The starting design is an 89-residue minibinder that rests its second and third helices against the DUF6436 domain-containing protein of Aliikangiella marina.

Target: MAAIYVLNDAHLSPFLTETSDQVFYDEQSVTEMVTPWLRQQNFTEQTAVHFYRSSCRCNYLINKHLIELKKNAKVKLLTIDLDKVNLSFNLPATPALMVVSETNQPKYFGAYGFGQFCQPTGESIWARLIERSNQPSIFLNTIGKGCFCNETTDTFNV

Starting binder: MVEELEKDLDELIEIAKKKGVSPSSINYLELLGDQLKEVKKNKESKIYKKQFLNNLKSFYRDAINGKIDVSKFKTIEDLLEFIIKKLEQ

Structure prediction before any mutation:
């Protein structure tokens, strides 16, 4: 029954392409990339930041995650539509997730899960991460295929 | 080779649980276990392996720098290093 809710033969694409910025491969580099933006936000509560484009056909596949995030008392949900807002850093694809601690530190960056439907084996990635606020290093999940809308701007001119 | 690493990581997680490693460190290790399953499905892909290795190295670095409670358990640190060295071959 659950498999029938994938309404299309979704064309699977990688979250990172060959031309994606090398920063997305390295946890320290991703942390440095997002830090100026985080400094502007200055989160004081654990926050799940959902990045999407309203024009992306893949948005509905994440709806269950968003419903569960809205209900969870341990995390705030912030949604950012990149069709309407310019970030001070780039994303390789949408939809994407960043989890930020109550001390304004990134805990997670990447897709919602592993594989075709962004599902991990077992409990959701964000659900496991939000149980403990103190996590010194970011967990990076930017490698994989799924339903993504790749960002096509060429940001690697250097 | 990946099947051996999966077994090694599962054993490390069980040892860490028995020694009383914190839930947050266990959760991170279990996420690594899930990511290793993706590496196993994509054995030809060097980038899946590279990202797993980078996350694992980041956790190991936190342990040897005393930032997480794994630093209290030399056996766990040694197993992490062993897995990292296997992957770097």
């Amino acid at each position: 029954m659950a498999a029938i809710y994938v309404l299309n033969d979704a064309h699977l694409s990688p979250f990172l392409t060959e031309t994606s910025d090398q920063v997305f491969y390295d946890e320290q580099s991703v942390t440095e990339m997002v830090t100026p933006w985080l400094r502007q936000q200055n989160f004081t509560e654990q926050t799940a930041v959902h990045f999407y484009r309203s024009s992306c056909r893949c948005n509905y596949l994440i709806n269950k995650h968003l419903i569960e995030l809205k209900k969870n008392a341990k995390v705030k949900l912030l949604t950012i539509d990149l069709d309407k807002v310019n970030l001070s850093f780039n994303l390789p694809a949408t939809p994407a997730l960043m989890v930020v601690s109550e001390t304004n530190q990134p805990k997670y960056f990447g897709a919602y899960g592993f594989g075709q439907f962004c599902q991990p084996t077992g409990e959701s990635i964000w659900a496991r991460l939000i149980e403990r606020s103190n996590q010194p290093s970011i967990f990076l999940n930017t490698i994989g295929k799924g339903c993504f809308c790749n960002e096509t701007t060429d940001t690697f001119n250097v | 080779m990946v099947e051996e690493l999966e077994k090694d990581l599962d054993e490390l997680i069980e040892i860490a649980k028995k020694k009383g490693v914190s839930p947050s460190s266990i959760n991170y290790l279990e996420l690594l276990g899930d990511q290793l399953k993706e590496v196993k499905k994509n054995k030809e892909s060097k980038i899946y392996k590279k990202q797993f290795l980078n996350n694992l190295k980041s956790f190991y670095r936190d342990a040897i720098n005393g930032k997480i409670d794994v630093s209290k358990f030399k056996t766990i640190e040694d197993l992490l290093e062993f897995i990292i060295k296997k992957l770097e071959q």

All structures and outcomes here are model predictions, not experimental results.

Binder helix 2 covers target F114, I125, R128, L129 and F139. Helix 3 follows the target segment from P136 to G144, hydrogen bonding to its backbone, and also reaches target Y25 and E27. Mutations always name binder residues, and each mutant is built from and compared with the reference, the best design so far.

## Mutant 1

Should Y28I, L31W, E38Y and D62H together be considered a downgrade from the reference?

Prediction: Yes, a large downgrade.

No reliable bound pose emerges, so only the old contacts offer clues. Binder L31 sits among target I125, R128, L129 and F139, where tryptophan may be too bulky. Isoleucine also lacks the hydroxyl that lets Y28 hydrogen bond to the target's I138 backbone.

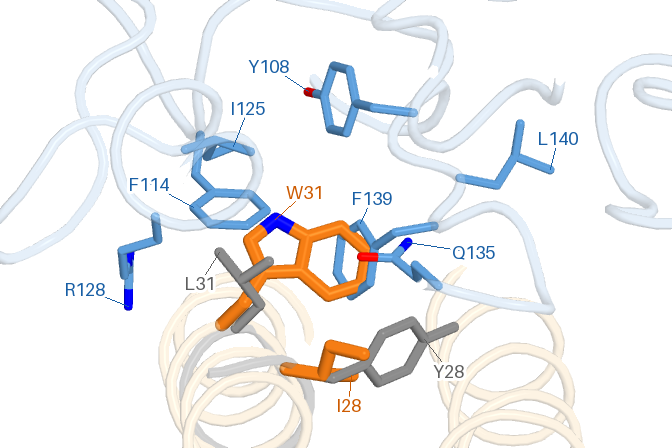
L31W and Y28I are laid onto the reference pose near target I125, R128 and F139, with old side chains gray, new ones orange and target residues blue. In every panel, a dashed line is a polar contact in that particular model; a bond that most other predictions lack is treated as absent in the text.

## Mutant 2

In which direction do E38D and Q51Y shift affinity?

Prediction: Sharply downward; affinity likely drops.

The model cannot place this mutant with confidence. In the reference, Q51 hydrogen bonds to target T142 and I143, and a rigid aromatic ring may not fit that spot. Shortening E38 could also cost its contact with target F114.

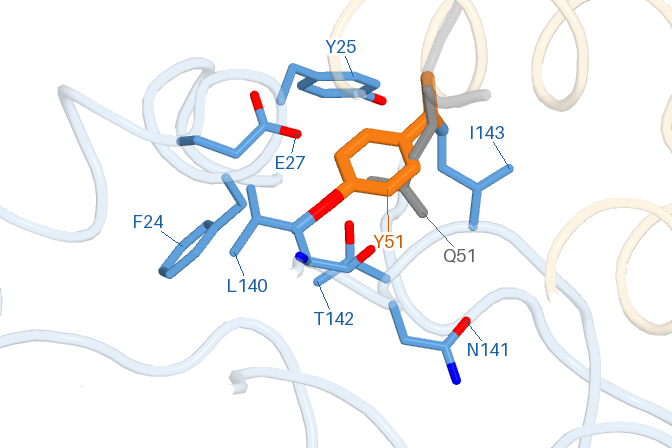
Q51Y is shown with target Y25 and L140 through I143.

## Mutant 3

A quick check on S24D with Y28W: gain, loss or wash?

Prediction: Loss.

D24 stays against target R132 and adds hydrogen bonds to S133 and N134. W28 lies on target P136, S137 and F139 but gives up tyrosine's bond to the I138 backbone, while binder I47 leaves target I143. The new bonds may not repay these losses and the cost of stripping water from aspartate.

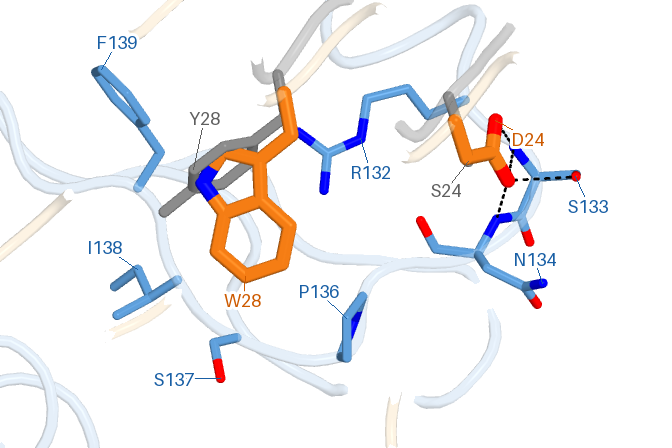
Y28W and S24D are shown with target R132, S133, N134, P136 and F139.

## Mutant 4

Do E30I, L31F, E38F and Y48R undermine what the reference does well?

Prediction: Yes, severely.

The binding pose becomes uncertain. E30 only grazes target R128, so the other mutations have more to disturb. Phenylalanine may crowd the site that L31 fills, and arginine replaces the Y48 ring resting on target I143 and G144 with a charged chain.

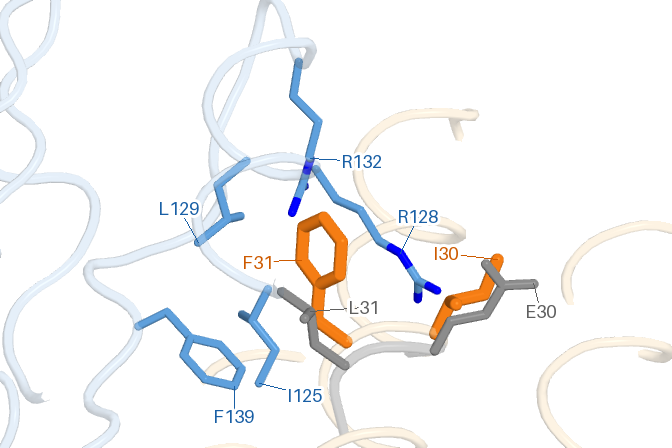
L31F and E30I are shown with target I125, R128, L129 and F139.

## Mutant 5

Does pairing K43P with D62A help or hurt?

Prediction: It hurts.

Binder D62 lies against target P136 and hydrogen bonds to the side chain and backbone of S137; alanine merely brushes P136. Binder Q51 and N55 also lose some packing, although N27 gains contact with target R132. The missing hydrogen bonds are a plausible cause. Position 43 has no steady target contact either way, but proline could alter its loop.

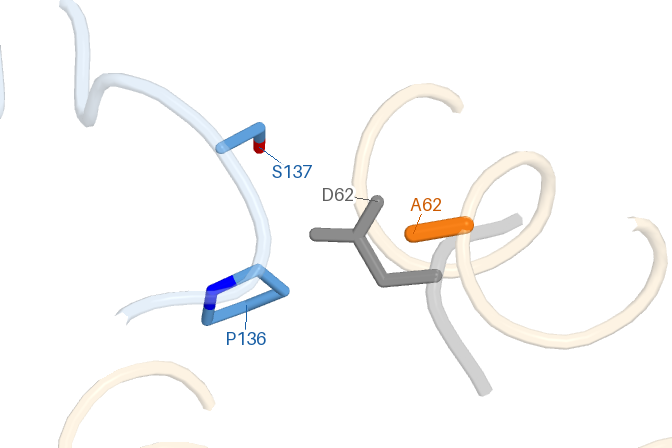
D62A is shown with target P136 and S137.

## Mutant 6

Is the mutant carrying L32W and D34N a step down from the reference?

Prediction: Yes, a long step down.

No dependable complex is obtained. Asparagine resembles aspartate in shape but is neutral, so it cannot preserve D34's salt bridge with target R128. Tryptophan may also overfill the space where L32 meets target F139.

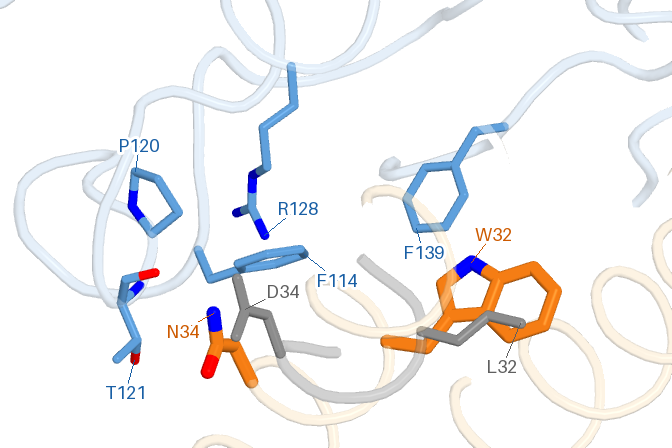
D34N and L32W are laid onto the reference pose near target F114, R128 and F139.

## Mutant 7

Which way do N27S and S45D move affinity?

Prediction: Upward; affinity likely rises.

S27 keeps asparagine's hydrogen bond to the target's R128 backbone and now nestles against R128 and R132, suggesting that a smaller side chain fits better here. Loop position 45 has no lasting target contact before or after, though an indirect contribution remains possible. Both mutations carry forward into the new reference.

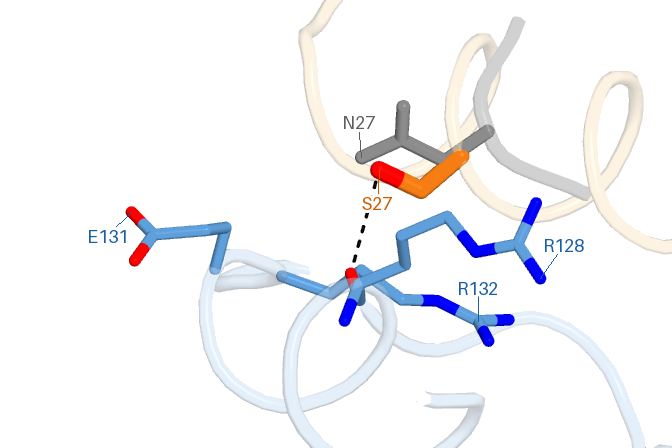
N27S is shown with target R128, E131 and R132.

## Mutant 8

Do S27D, Y28L, Y48F and Q51M add up to a gain, a loss or a wash?

Prediction: A large loss.

D27 trades the backbone bond for a salt bridge with target R132, and L28 hardly reaches target F139. F48 extends its contacts to target P14 and K145, while M51 drops glutamine's hydrogen bonds and turns toward target L16, F24 and Y25. The pose shifts, separating binder L32 from target F139, and binder D34 and Q35 from target F114. The new contacts apparently cannot make up for that loosened helix 2.

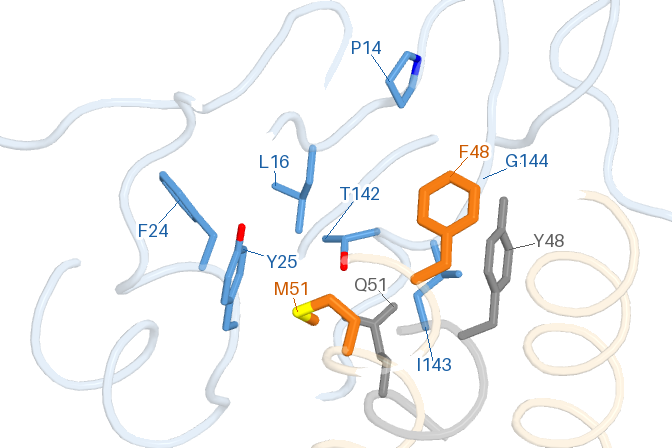
Q51M and Y48F are shown with target P14, L16, F24, Y25 and I143.

## Mutant 9

Do S24D, L32V, N55D and D62E weaken the reference's hold on the target?

Prediction: Yes, greatly.

The model finds no convincing placement. Binder N55 hydrogen bonds to the target's L140 backbone, and aspartate would put a charge there with no amide hydrogen to donate. Glutamate at 62 keeps its charge but may overshoot target S137.

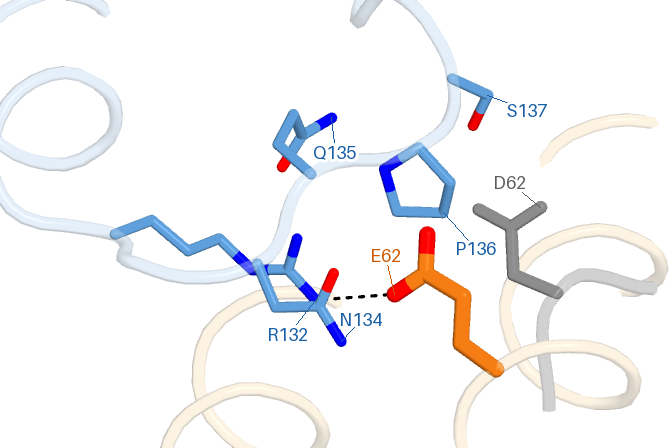
D62E is shown with target R132, P136 and S137.

## Mutant 10

Do I47V, N55L, S58Y and D62H help or hurt?

Prediction: They hurt badly.

The bound arrangement is too uncertain to read. Leucine cannot reproduce N55's side-chain hydrogen bonding, and histidine may not match D62's fit to target S137. Tyrosine also adds considerable bulk where S58 only skims target E27 and S137.

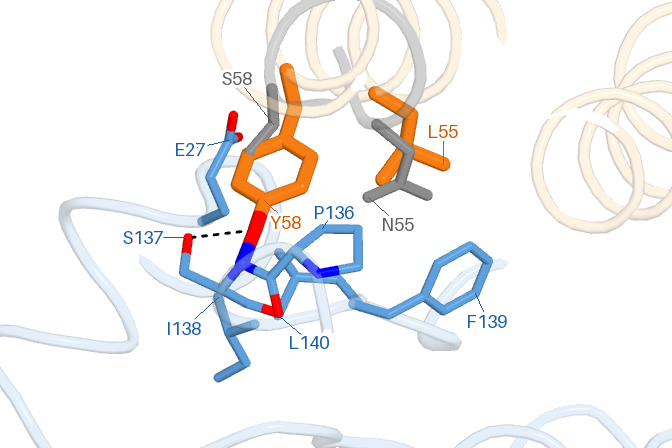
S58Y and N55L are shown with target E27, S137, F139 and L140.

## Mutant 11

Should Y28F, D34A, E38D and I47F count as a downgrade?

Prediction: Yes, a major one.

No trustworthy pose results. Y28F removes the hydroxyl available to the target's I138 backbone, D34A rules out the salt bridge to target R128, and both D34A and E38D shorten side chains touching target F114. Any of these, or the larger F47, could contribute.

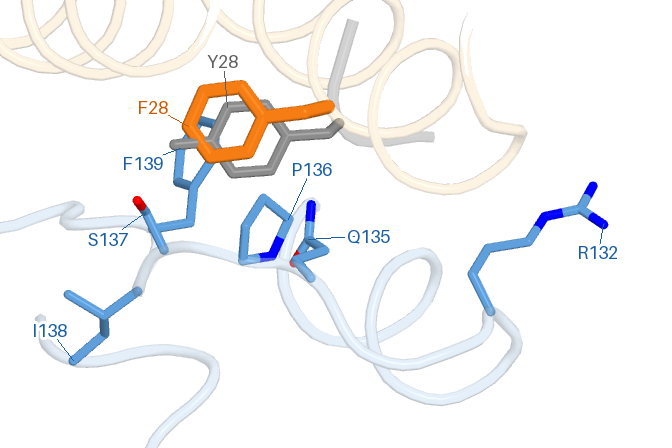
Y28F is shown with target Q135 through F139.

## Mutant 12

In which direction do S24A, D34E, N55Q and D62N push affinity?

Prediction: Steeply downward; affinity likely drops.

E34 keeps its charge yet loses the salt bridge with target R128 and the contact with F114. Q55 still bonds to the target's L140 backbone but leaves F139, and A24 and N62 lose their hydrogen bonds to target N134 and S137, respectively. Binder Q35 and E38 also leave F114, and S27 loses its backbone bond to R128. These conservative swaps suggest that reach and geometry matter alongside chemical class.

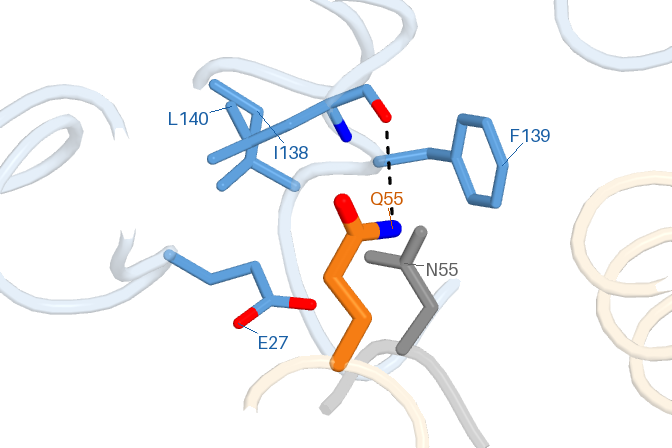
N55Q is shown with target E27, I138, F139 and L140.

## Mutant 13

Gain, loss or wash for S27A, Y28W, I47D and Q51L?

Prediction: Gain.

L51 exchanges glutamine's hydrogen bonds for packing along target L140 through I143. Its compact, nonpolar shape may suit this spot better than the tyrosine or methionine tried earlier. D47 stays against target Y25 and I143 and adds a hydrogen bond to Y25, while binder K50 now touches Y25 and bonds to target Q22. W28 spreads over target Q135, S137, I138 and F139.

These gains seem to outweigh the backbone bonds lost at binder positions 27, 28 and 62, with A27 only grazing target R128. Y28W also appears in the less successful mutant 3, so its own value is unsettled. All four mutations carry forward into the new reference.

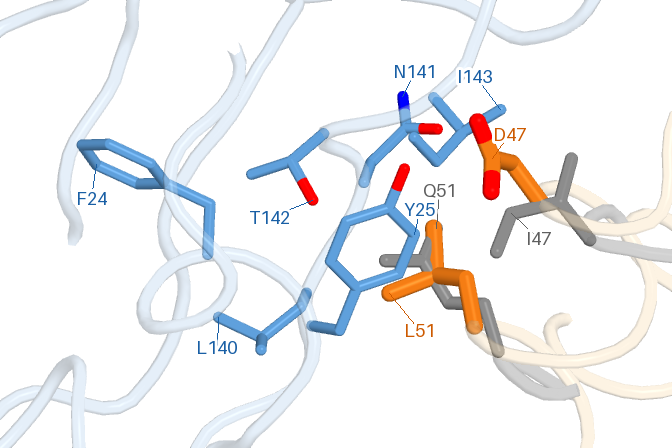
Q51L and I47D are shown with target Y25 and L140 through I143.

## Mutant 14

Do L31V, Y48W, N54S and N55D undercut the reference's strengths?

Prediction: Yes, heavily.

The model settles on no reliable pose. Valine may underfill the site where L31 touches target F114, I125, R128, L129 and F139; given the larger residues tried earlier, leucine may be a close size match. Serine may also fall short of N54's hydrogen bonds to target Y25, D26 and E27.

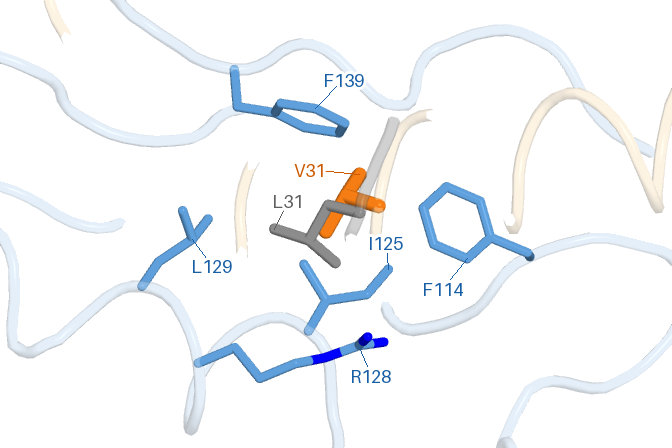
L31V is laid onto the reference pose among target F114, I125, R128, L129 and F139.

## Mutant 15

Does N55I together with R61H help or hurt?

Prediction: It hurts considerably.

Confidence in the pose is lost. Isoleucine has no amide to offer the target's L140 backbone, and the shorter, mostly neutral histidine is unlikely to maintain R61's salt bridge with target E27. Either could account for the result.

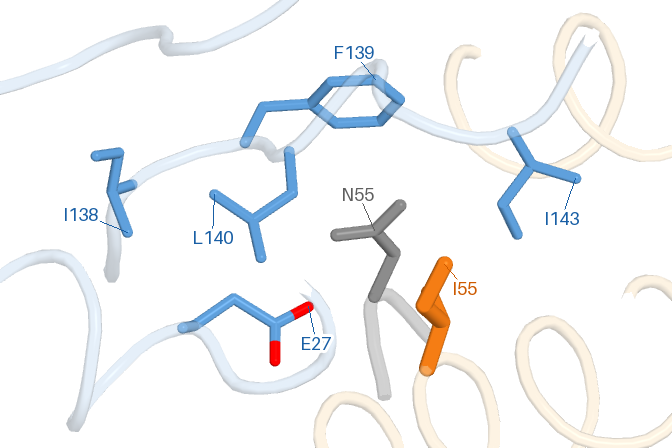
N55I is shown with target E27, F139, L140 and I143.

## What the target wants

The best design is mutant 13, which carries N27A, Y28W, S45D, I47D and Q51L relative to the start. It has a confidently modelled interface and is predicted to bind far better than the starting design.

Final binder: MVEELEKDLDELIEIAKKKGVSPSSIAWLELLGDQLKEVKKNKEDKDYKKLFLNNLKSFYRDAINGKIDVSKFKTIEDLLEFIIKKLEQ

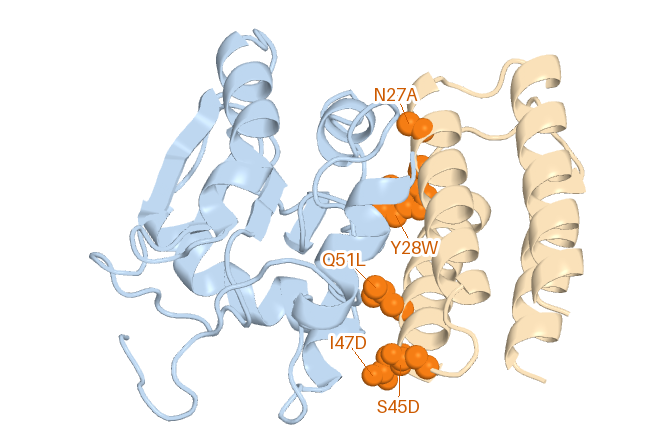
The final complex shows the target in pale blue, the binder in pale orange and side chains that differ from the start as orange spheres.

Every mutant combines mutations, so preferences at single positions are inferences. On binder helix 2, the predictions favor a small, neutral residue at 27, a large aromatic at 28, and leucines at 31 and 32 around target F139. They retain D34 for its salt bridge to target R128, Q35 for the L140 backbone, and E38 against F114.

On helix 3, they favor aspartate at 47 and lysine at 50 beside target Y25, with tyrosine at 48 and leucine at 51 against I143. The polar anchors are N54 for target Y25 through E27, N55 for the L140 backbone, R61 for E27 and D62 for S137.

The changes to avoid, by these predictions, are resizing L31, altering the length or charge of D34 or D62, and replacing E38 or N55. Every mutant containing one of them is predicted to fare worse than its reference, even when the substitution looks conservative.